# Minibinder design against propeptide PepSY and peptidase M4

The target is propeptide PepSY and peptidase M4 from Methylophaga lonarensis, possibly a single domain of it.

Target sequence: MAMPGTLALADIDHRAARELRLSGKILPLERIIEVVREVKTGIIIETELEFEKGRYIYEVEILDDDGLVWEIELDAATAEILKIELDD

Starting binder: QKRIIKIFEYFAKNLLEPIYGKEAAKELSKVFSKRPSYSREEIISILKIFRSGFKILIKALENGDKNDMPYVFAKESYKQADELIKEYEQ

A model of the two together, with the target as the first chain:
């Protein structure tokens, strides 16, 4: 029986993020987006959560009004901006 | 404009990922890069389809945890699609 899991892999990705948020290891994504909006105007065209060197990182790409793509990395636990750079 | 193709791919990924999973959604969203460009009318029509799709997705997810990534992505994408439609219609 079952409806096993066409969603199982995707649920694990989003479910892992939910568990991290509920355990206090990362901030809610909406808070990350607020910080991004404070530093860069444009259209968000990519959002990824990564684990890197012992910390959780949100990578956000924003397409600005001039057509340039910027990559912003934020510490997912604190929303501290770690990097802003032009994406080639 | 190549800018709009990146936006369509992102919107398609956010709309499809809750249904098909991350990898399938990423692959399916690449359909938009197979065309070199879209007319202004095509862009507006596609954005309206996305906006309607996100509205439906938001409603489908509204009884769950509104801090879950699919819901947050759907709400943010709805807002961005709406802003773009207004921009292209002026």
């Amino acid at each position: 029986m079952a409806m096993p899991g066409t969603l199982a892999l995707a649920d694990i990705d989003h479910r892992a993020a939910r568990e991290l948020r509920l355990s206090g290891k990362i901030l809610p994504l909406e808070r990350i987006i607020e910080v991004v909006r404070e530093v860069k105007t444009g259209i968000i065209i990519e959002t990824e959560l990564e684990f890197e060197k012992g910390r959780y990182i949100y990578e956000v790409e924003i397409l600005d009004d001039d057509g340039l793509v910027w990559e912003i990395e934020l510490d997912a636990a604190t929303a501290e901006i770690l990097k802003i750079e032009l994406d080639d | 404009q190549k800018r709009i193709i990146k936006i369509f791919e992102y919107f398609a990924k956010n709309l499809l990922e809750p249904i098909y999973g991350k990898e399938a959604a990423k692959e399916l969203s690449k359909v938009f890069s197979k065309r070199p460009s879209y007319s202004r009318e095509e862009i507006i029509s596609i954005l309206k389809i996305f906006r309607s799709g996100f509205k439906i997705l938001i409603k489908a997810l509204e009884n769950g945890d509104k801090n879950d990534m699919p819901y947050v992505f759907a709400k943010e994408s709805y807002k961005q699609a709406d802003e773009l439609i207004k921009e292209y219609e002026q």

Every structure and every effect on binding described here comes from computation rather than experiment.

## 1. Positions 6 and 80

With aspartate in place of Lys6 and methionine in place of Gln80, the binder's first mutant is predicted to be very harmful to binding. No reliable pose emerges.

In the starting binder, Lys6 on helix 1 rests against target Ile45. Gln80 on helix 4 lies against target Ile43 and Ile44, and hydrogen-bonds to target Arg37 and the Ile44 backbone. Methionine lacks the amide for such bonds, and aspartate is short and oppositely charged to lysine, so either could be responsible.

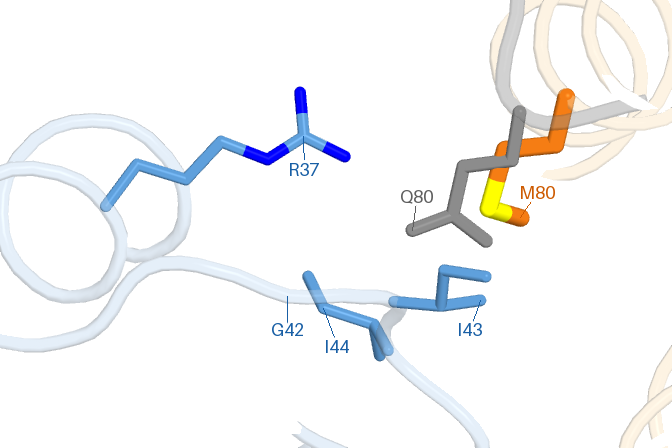
Methionine in place of Gln80 near target Arg37, Ile43 and Ile44, with the old side chain gray, the new one orange and target residues blue. These views use one predicted model apiece and draw its polar contacts as dashes; the text goes by what most predictions agree on, which may be fewer bonds.

## 2. Positions 68 and 84

Phenylalanine in place of Asp68, together with lysine in place of Leu84, is predicted to be severely harmful. Again the binder cannot be placed with confidence.

In the starting design, the loop residue Asp68 forms salt bridges with target Arg18 and Arg21, while Leu84 on helix 4 covers target Ile43. The mutant removes a complementary charge at one site and brings a charge to a nonpolar contact at the other. Their effects cannot be separated.

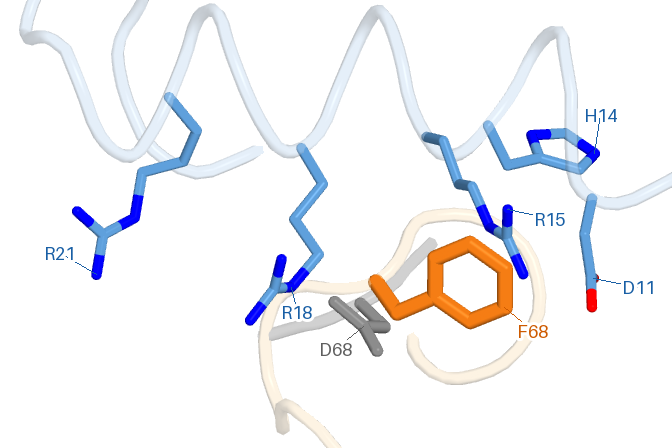
Phenylalanine in place of Asp68 near target His14, Arg18 and Arg21.

## 3. Positions 19 and 55

Lysine in place of Ile19 and glutamate in place of Lys55 are together predicted to be harmless. These binder positions, on helices 1 and 3, have no lasting contact with the target before or after, which probably explains the tolerance. The starting design is kept.

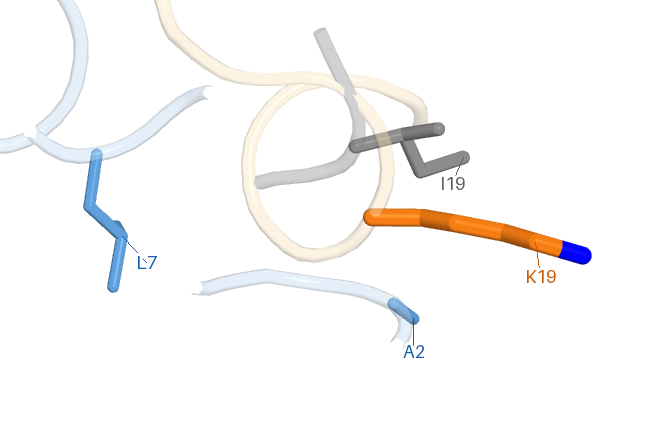
Lysine in place of Ile19, with target Ala2 and Leu7.

## 4. Position 3

Alanine in place of Arg3 is predicted to be helpful, and this mutant becomes the best design so far. Either side chain, near the start of helix 1, touches target Leu63, while binder Met69 loses its contact with target Leu29. The contacts do not explain the gain.

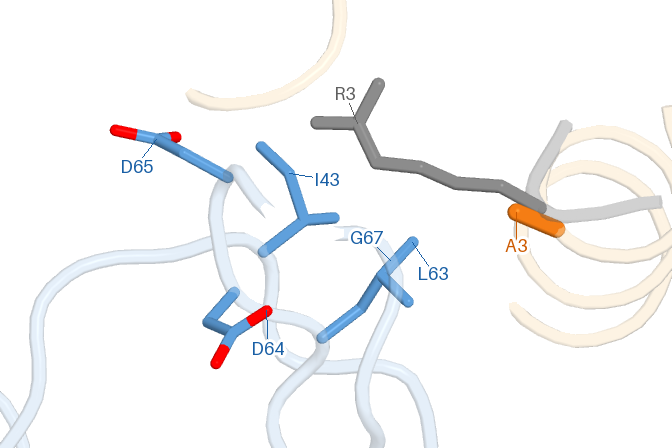
Alanine in place of Arg3 near target Leu63, Asp64 and Asp65.

## 5. Positions 1 and 67

A mutant with asparagine in place of Gln1 and glutamate in place of Asn67 is predicted to be helpful. Both replacements are carried forward.

Binder position 1 stays clear of the target. In the binder's loop, Asn67 simply leans on target Arg21, whereas Glu67 adds a salt bridge and a backbone hydrogen bond to it and reaches target Pro28. Binder Met69 also regains target Leu29. The longer polar side chain is a plausible source of the gain, but the replacements are not tested apart.

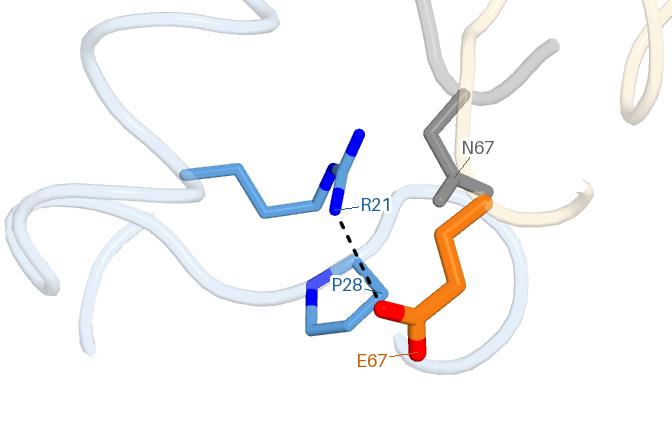
Glutamate in place of Asn67 beside target Arg21 and Pro28.

## 6. Positions 10 and 68

Combining glycine in place of Tyr10 with leucine in place of Asp68 is predicted to be very harmful.

Tyr10 on helix 1 lies across target strand residues Ile44, Ile45 and Glu46 and hydrogen-bonds to target Thr47. Glycine only grazes Ile45, and it also tends to destabilize helices. Leu68 still touches target Arg18 but cannot form salt bridges to it or to Arg21. Both losses may contribute.

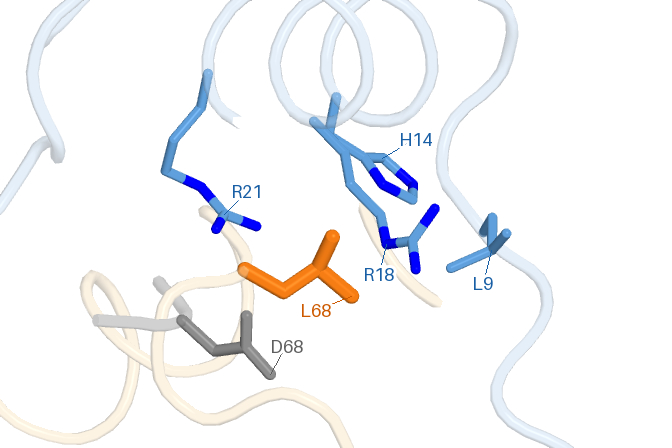
Leucine in place of Asp68 near target His14, Arg18 and Arg21.

## 7. Position 80

On its own, leucine in place of Gln80 is predicted to be highly harmful. Leucine keeps the contact with target Ile43 but gives up target Ile44 and the hydrogen bonds to its backbone and to target Arg37. Binder Tyr10 also loses its bond to target Thr47. Despite the neighboring isoleucines, this site appears to need a polar tip, since a strand's exposed backbone needs hydrogen-bond partners.

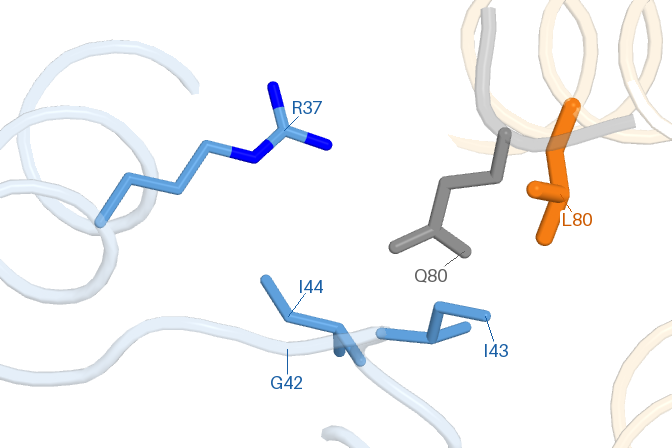
Leucine in place of Gln80 near target Arg37, Ile43 and Ile44.

## 8. Position 68

Glutamate in place of Asp68 is predicted to be harmful. The salt bridges to target Arg18 and Arg21 survive, but neighboring binder Glu67 loses its backbone hydrogen bond to Arg21. Charge alone seems insufficient here, and the extra methylene may disturb how the loop sits.

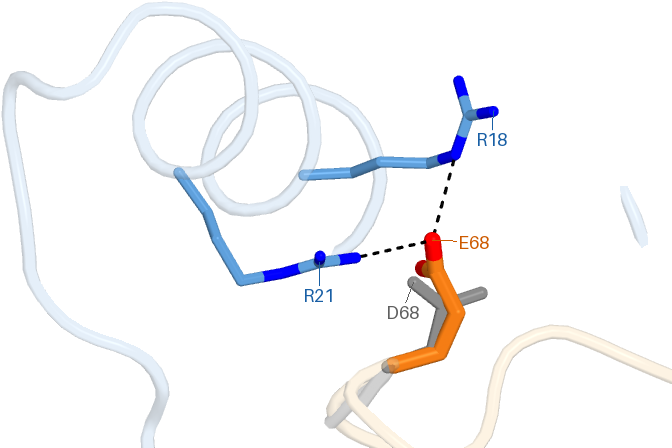
Glutamate in place of Asp68 with target Arg18 and Arg21, the old binder overlaid on the new pose.

## 9. Position 67

Isoleucine in place of Glu67 is predicted to be severely harmful. Where glutamate engages target Arg21 and Pro28, isoleucine merely brushes Arg21. Binder Asp65 and Asp68 lose their salt bridges to the target's arginines as well. A branched, nonpolar side chain probably unseats the whole acidic loop.

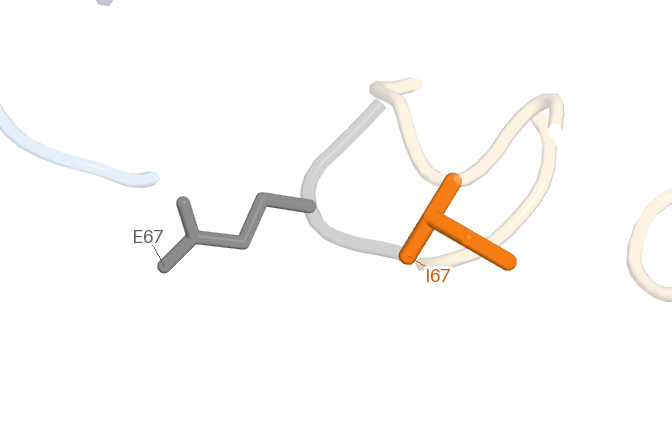
Isoleucine in place of Glu67, the old binder overlaid on the new pose, with no target residue near enough to draw.

## 10. Position 9

With methionine in place of Glu9, the mutant is predicted to be helpful and takes over as the best design so far.

Neither side chain makes steady contact with the target from this helix 1 position, yet the pose shifts. Binder Lys6 moves from target Ile45 to Leu63 and hydrogen-bonds to the backbone of target Gly67. Binder Phe11 meets target Ile43, while binder Tyr10 leaves target Ile44 and Glu46. The benefit is presumably indirect, arising from how helix 1 sits.

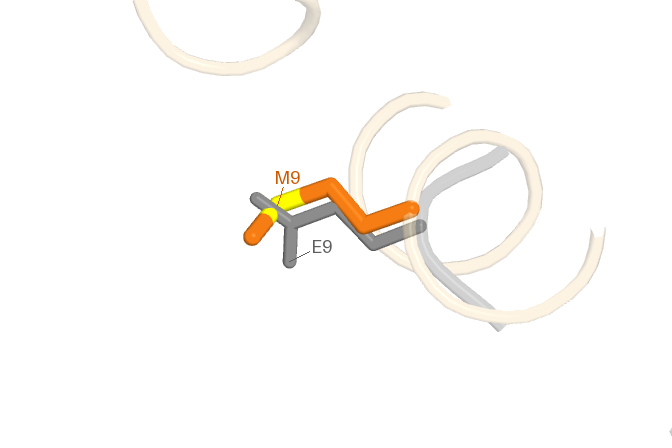
Methionine in place of Glu9, the old binder overlaid on the new pose, with no target residue near enough to draw.

## 11. Position 76

Alanine in place of Glu76 is predicted to be very harmful. From helix 4, glutamate lies against target Ile33 and forms a salt bridge with target Arg37, whereas alanine hardly reaches Ile33. The pose shifts, and binder Lys6 and Phe11 lose their newly acquired contacts. Glu76 probably helps set the binder's orientation through its length and charge.

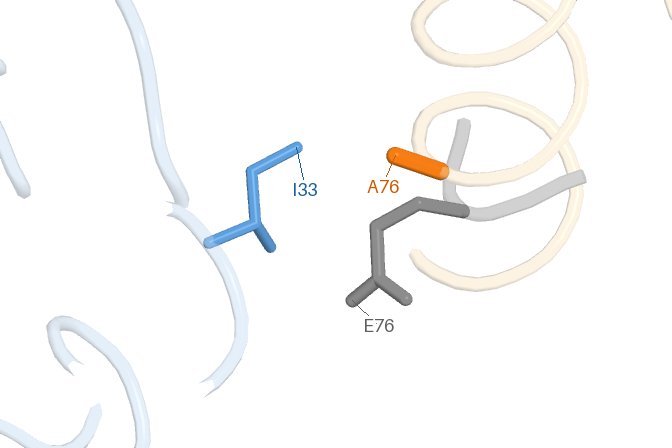
Alanine in place of Glu76 with target Ile33, the old binder overlaid on the new pose.

## 12. Position 3

Leucine in place of Ala3 is predicted to be harmless. In the current pose alanine only skims the target surface around Leu63. Leucine settles against target Leu63 and Asp65, and binder Lys22 gains a salt bridge to target Glu46. These additions bring no clear predicted benefit, so Ala3 stays.

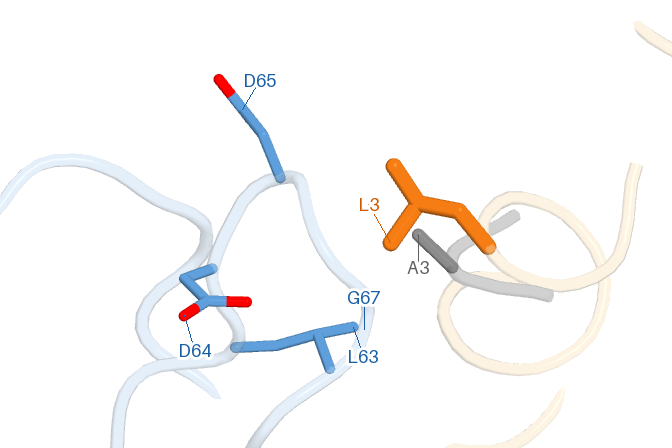
Leucine in place of Ala3 near target Leu63 and Asp65.

## 13. Positions 14 and 68

Together, leucine in place of Asn14 and glutamate in place of Asp68 are predicted to be highly harmful.

Asn14 on helix 1 hydrogen-bonds to the backbone of target Ile45, which leucine's side chain cannot do. Glu68 keeps the salt bridge to target Arg18 but loses Arg21, and the pose shifts. Glu68 is already unfavorable alone in an earlier design, so the damage cannot be pinned on Leu14.

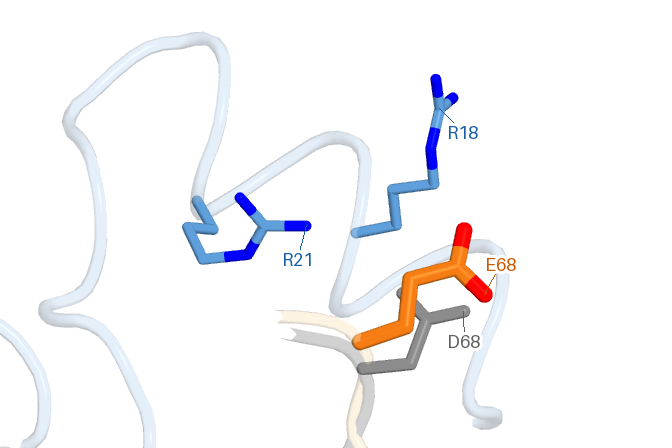
Glutamate in place of Asp68 beside target Arg18 and Arg21.

## 14. Positions 67 and 76

Aspartate in place of Glu67, paired with glutamine in place of Glu76, is predicted to be very harmful.

The shorter Asp67 retains the backbone hydrogen bond to target Arg21 but not the salt bridge. Neutral Gln76 leaves target Ile33 and Arg37 for Ile44. The pose shifts much as it does with Ala76, which hints at position 76 without isolating it.

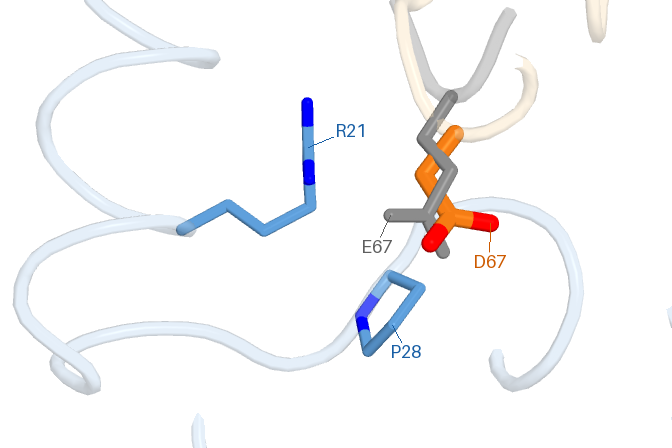
Aspartate in place of Glu67 near target Arg21 and Pro28.

## 15. Position 3

Tryptophan in place of Ala3 is predicted to be harmless. The large ring rests on target Leu63 and Asp65, and the residue hydrogen-bonds to the backbone of target Asp64. There is apparently room for bulk but little reward for it, and alanine is retained.

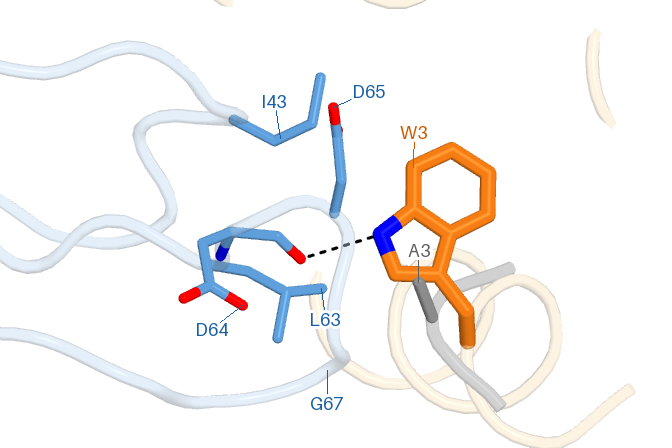
Tryptophan in place of Ala3 near target Leu63, Asp64 and Asp65.

## 16. Position 67

For glutamine in place of Glu67, the effect is predicted to be harmless. Glutamine trades the salt bridge for a hydrogen bond to target Arg21 and also touches target Pro28. Set beside isoleucine, this suggests that reach and polarity matter more here than charge. Glu67 remains.

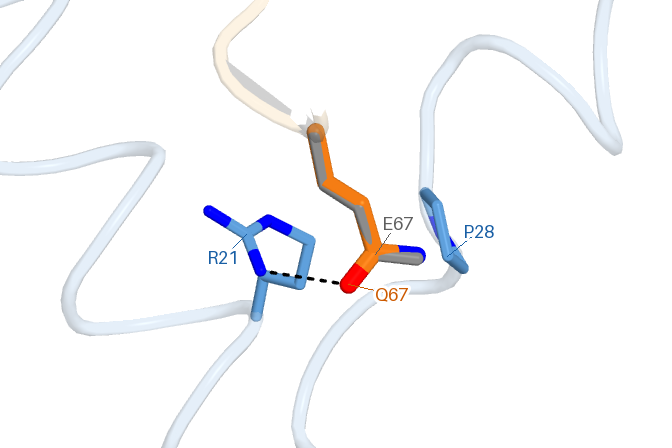
Glutamine in place of Glu67 beside target Arg21 and Pro28.

## 17. Position 3

Arginine in place of Ala3, restoring the original residue, is predicted to be harmless. It now forms a salt bridge with target Asp65 and a hydrogen bond to the backbone of target Asp64, perhaps too exposed to water to add much. Alanine is kept, though its earlier advantage seems to depend on the surrounding design and pose.

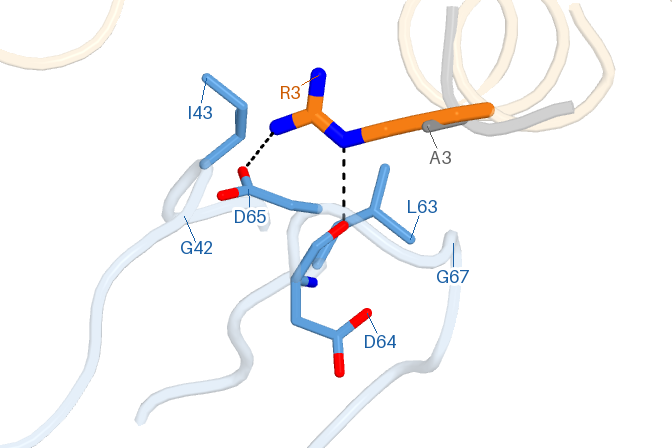
Arginine in place of Ala3 near target Asp64, Asp65 and Gly67.

## 18. Position 72

Isoleucine in place of Val72 is predicted to be harmless. Both side chains sit on helix 4 against target Leu29 and Glu30, and the added carbon finds no new partner. Val72 stays.

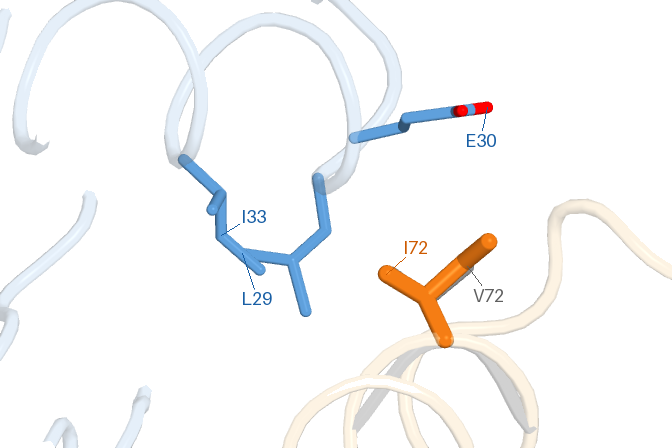
Isoleucine in place of Val72 near target Leu29, Glu30 and Ile33.

## The final design

The best design is mutant 10, which carries Asn1, Ala3, Met9 and Glu67. It is predicted to bind far better than the starting binder, with a confidently modelled interface.

Final binder: NKAIIKIFMYFAKNLLEPIYGKEAAKELSKVFSKRPSYSREEIISILKIFRSGFKILIKALENGDKEDMPYVFAKESYKQADELIKEYEQ

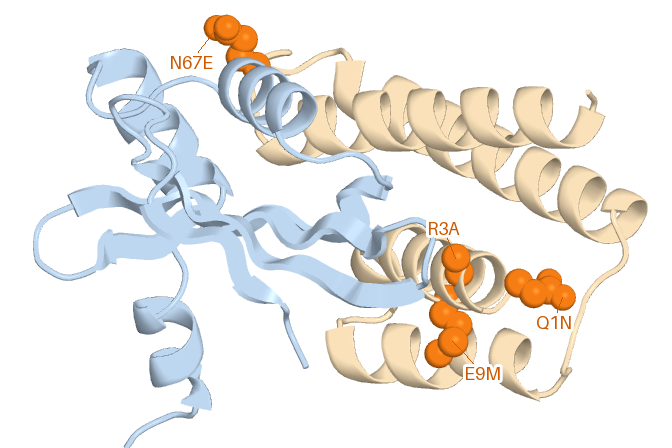
The final complex, with the target pale blue, the binder pale orange and side chains that differ from the start as orange spheres.

## What the target wants

The predictions favor a polar, acidic binder loop facing target Arg18 and Arg21. Binder Asp65 contributes a salt bridge, position 68 does best as aspartate, and position 67 suits glutamate or glutamine. On helix 4, they favor Glu76 against target Ile33 and Arg37, and the Gln80 amide bonded to target Arg37 and the Ile44 backbone.

Nonpolar contacts fill out the modelled interface. Binder Ile7, Phe11 and Leu84 cover target Ile43, and binder Tyr10 and Phe73 cover target Ile45. Binder Met69 and Pro70 meet target His14, while valine or isoleucine at binder position 72 meets target Leu29. Binder Lys6 and Asn14 add hydrogen bonds to the target's backbone. Apart from position 72, none of these is varied alone, so their individual importance is uncertain.

Met9 is worth keeping for its apparently indirect predicted benefit, while position 3 accepts small, bulky or positive side chains in the final pose. The predictions argue against nonpolar replacements at binder positions 67 and 80, lengthening or removing the acid at 68, and shortening Glu76 to alanine.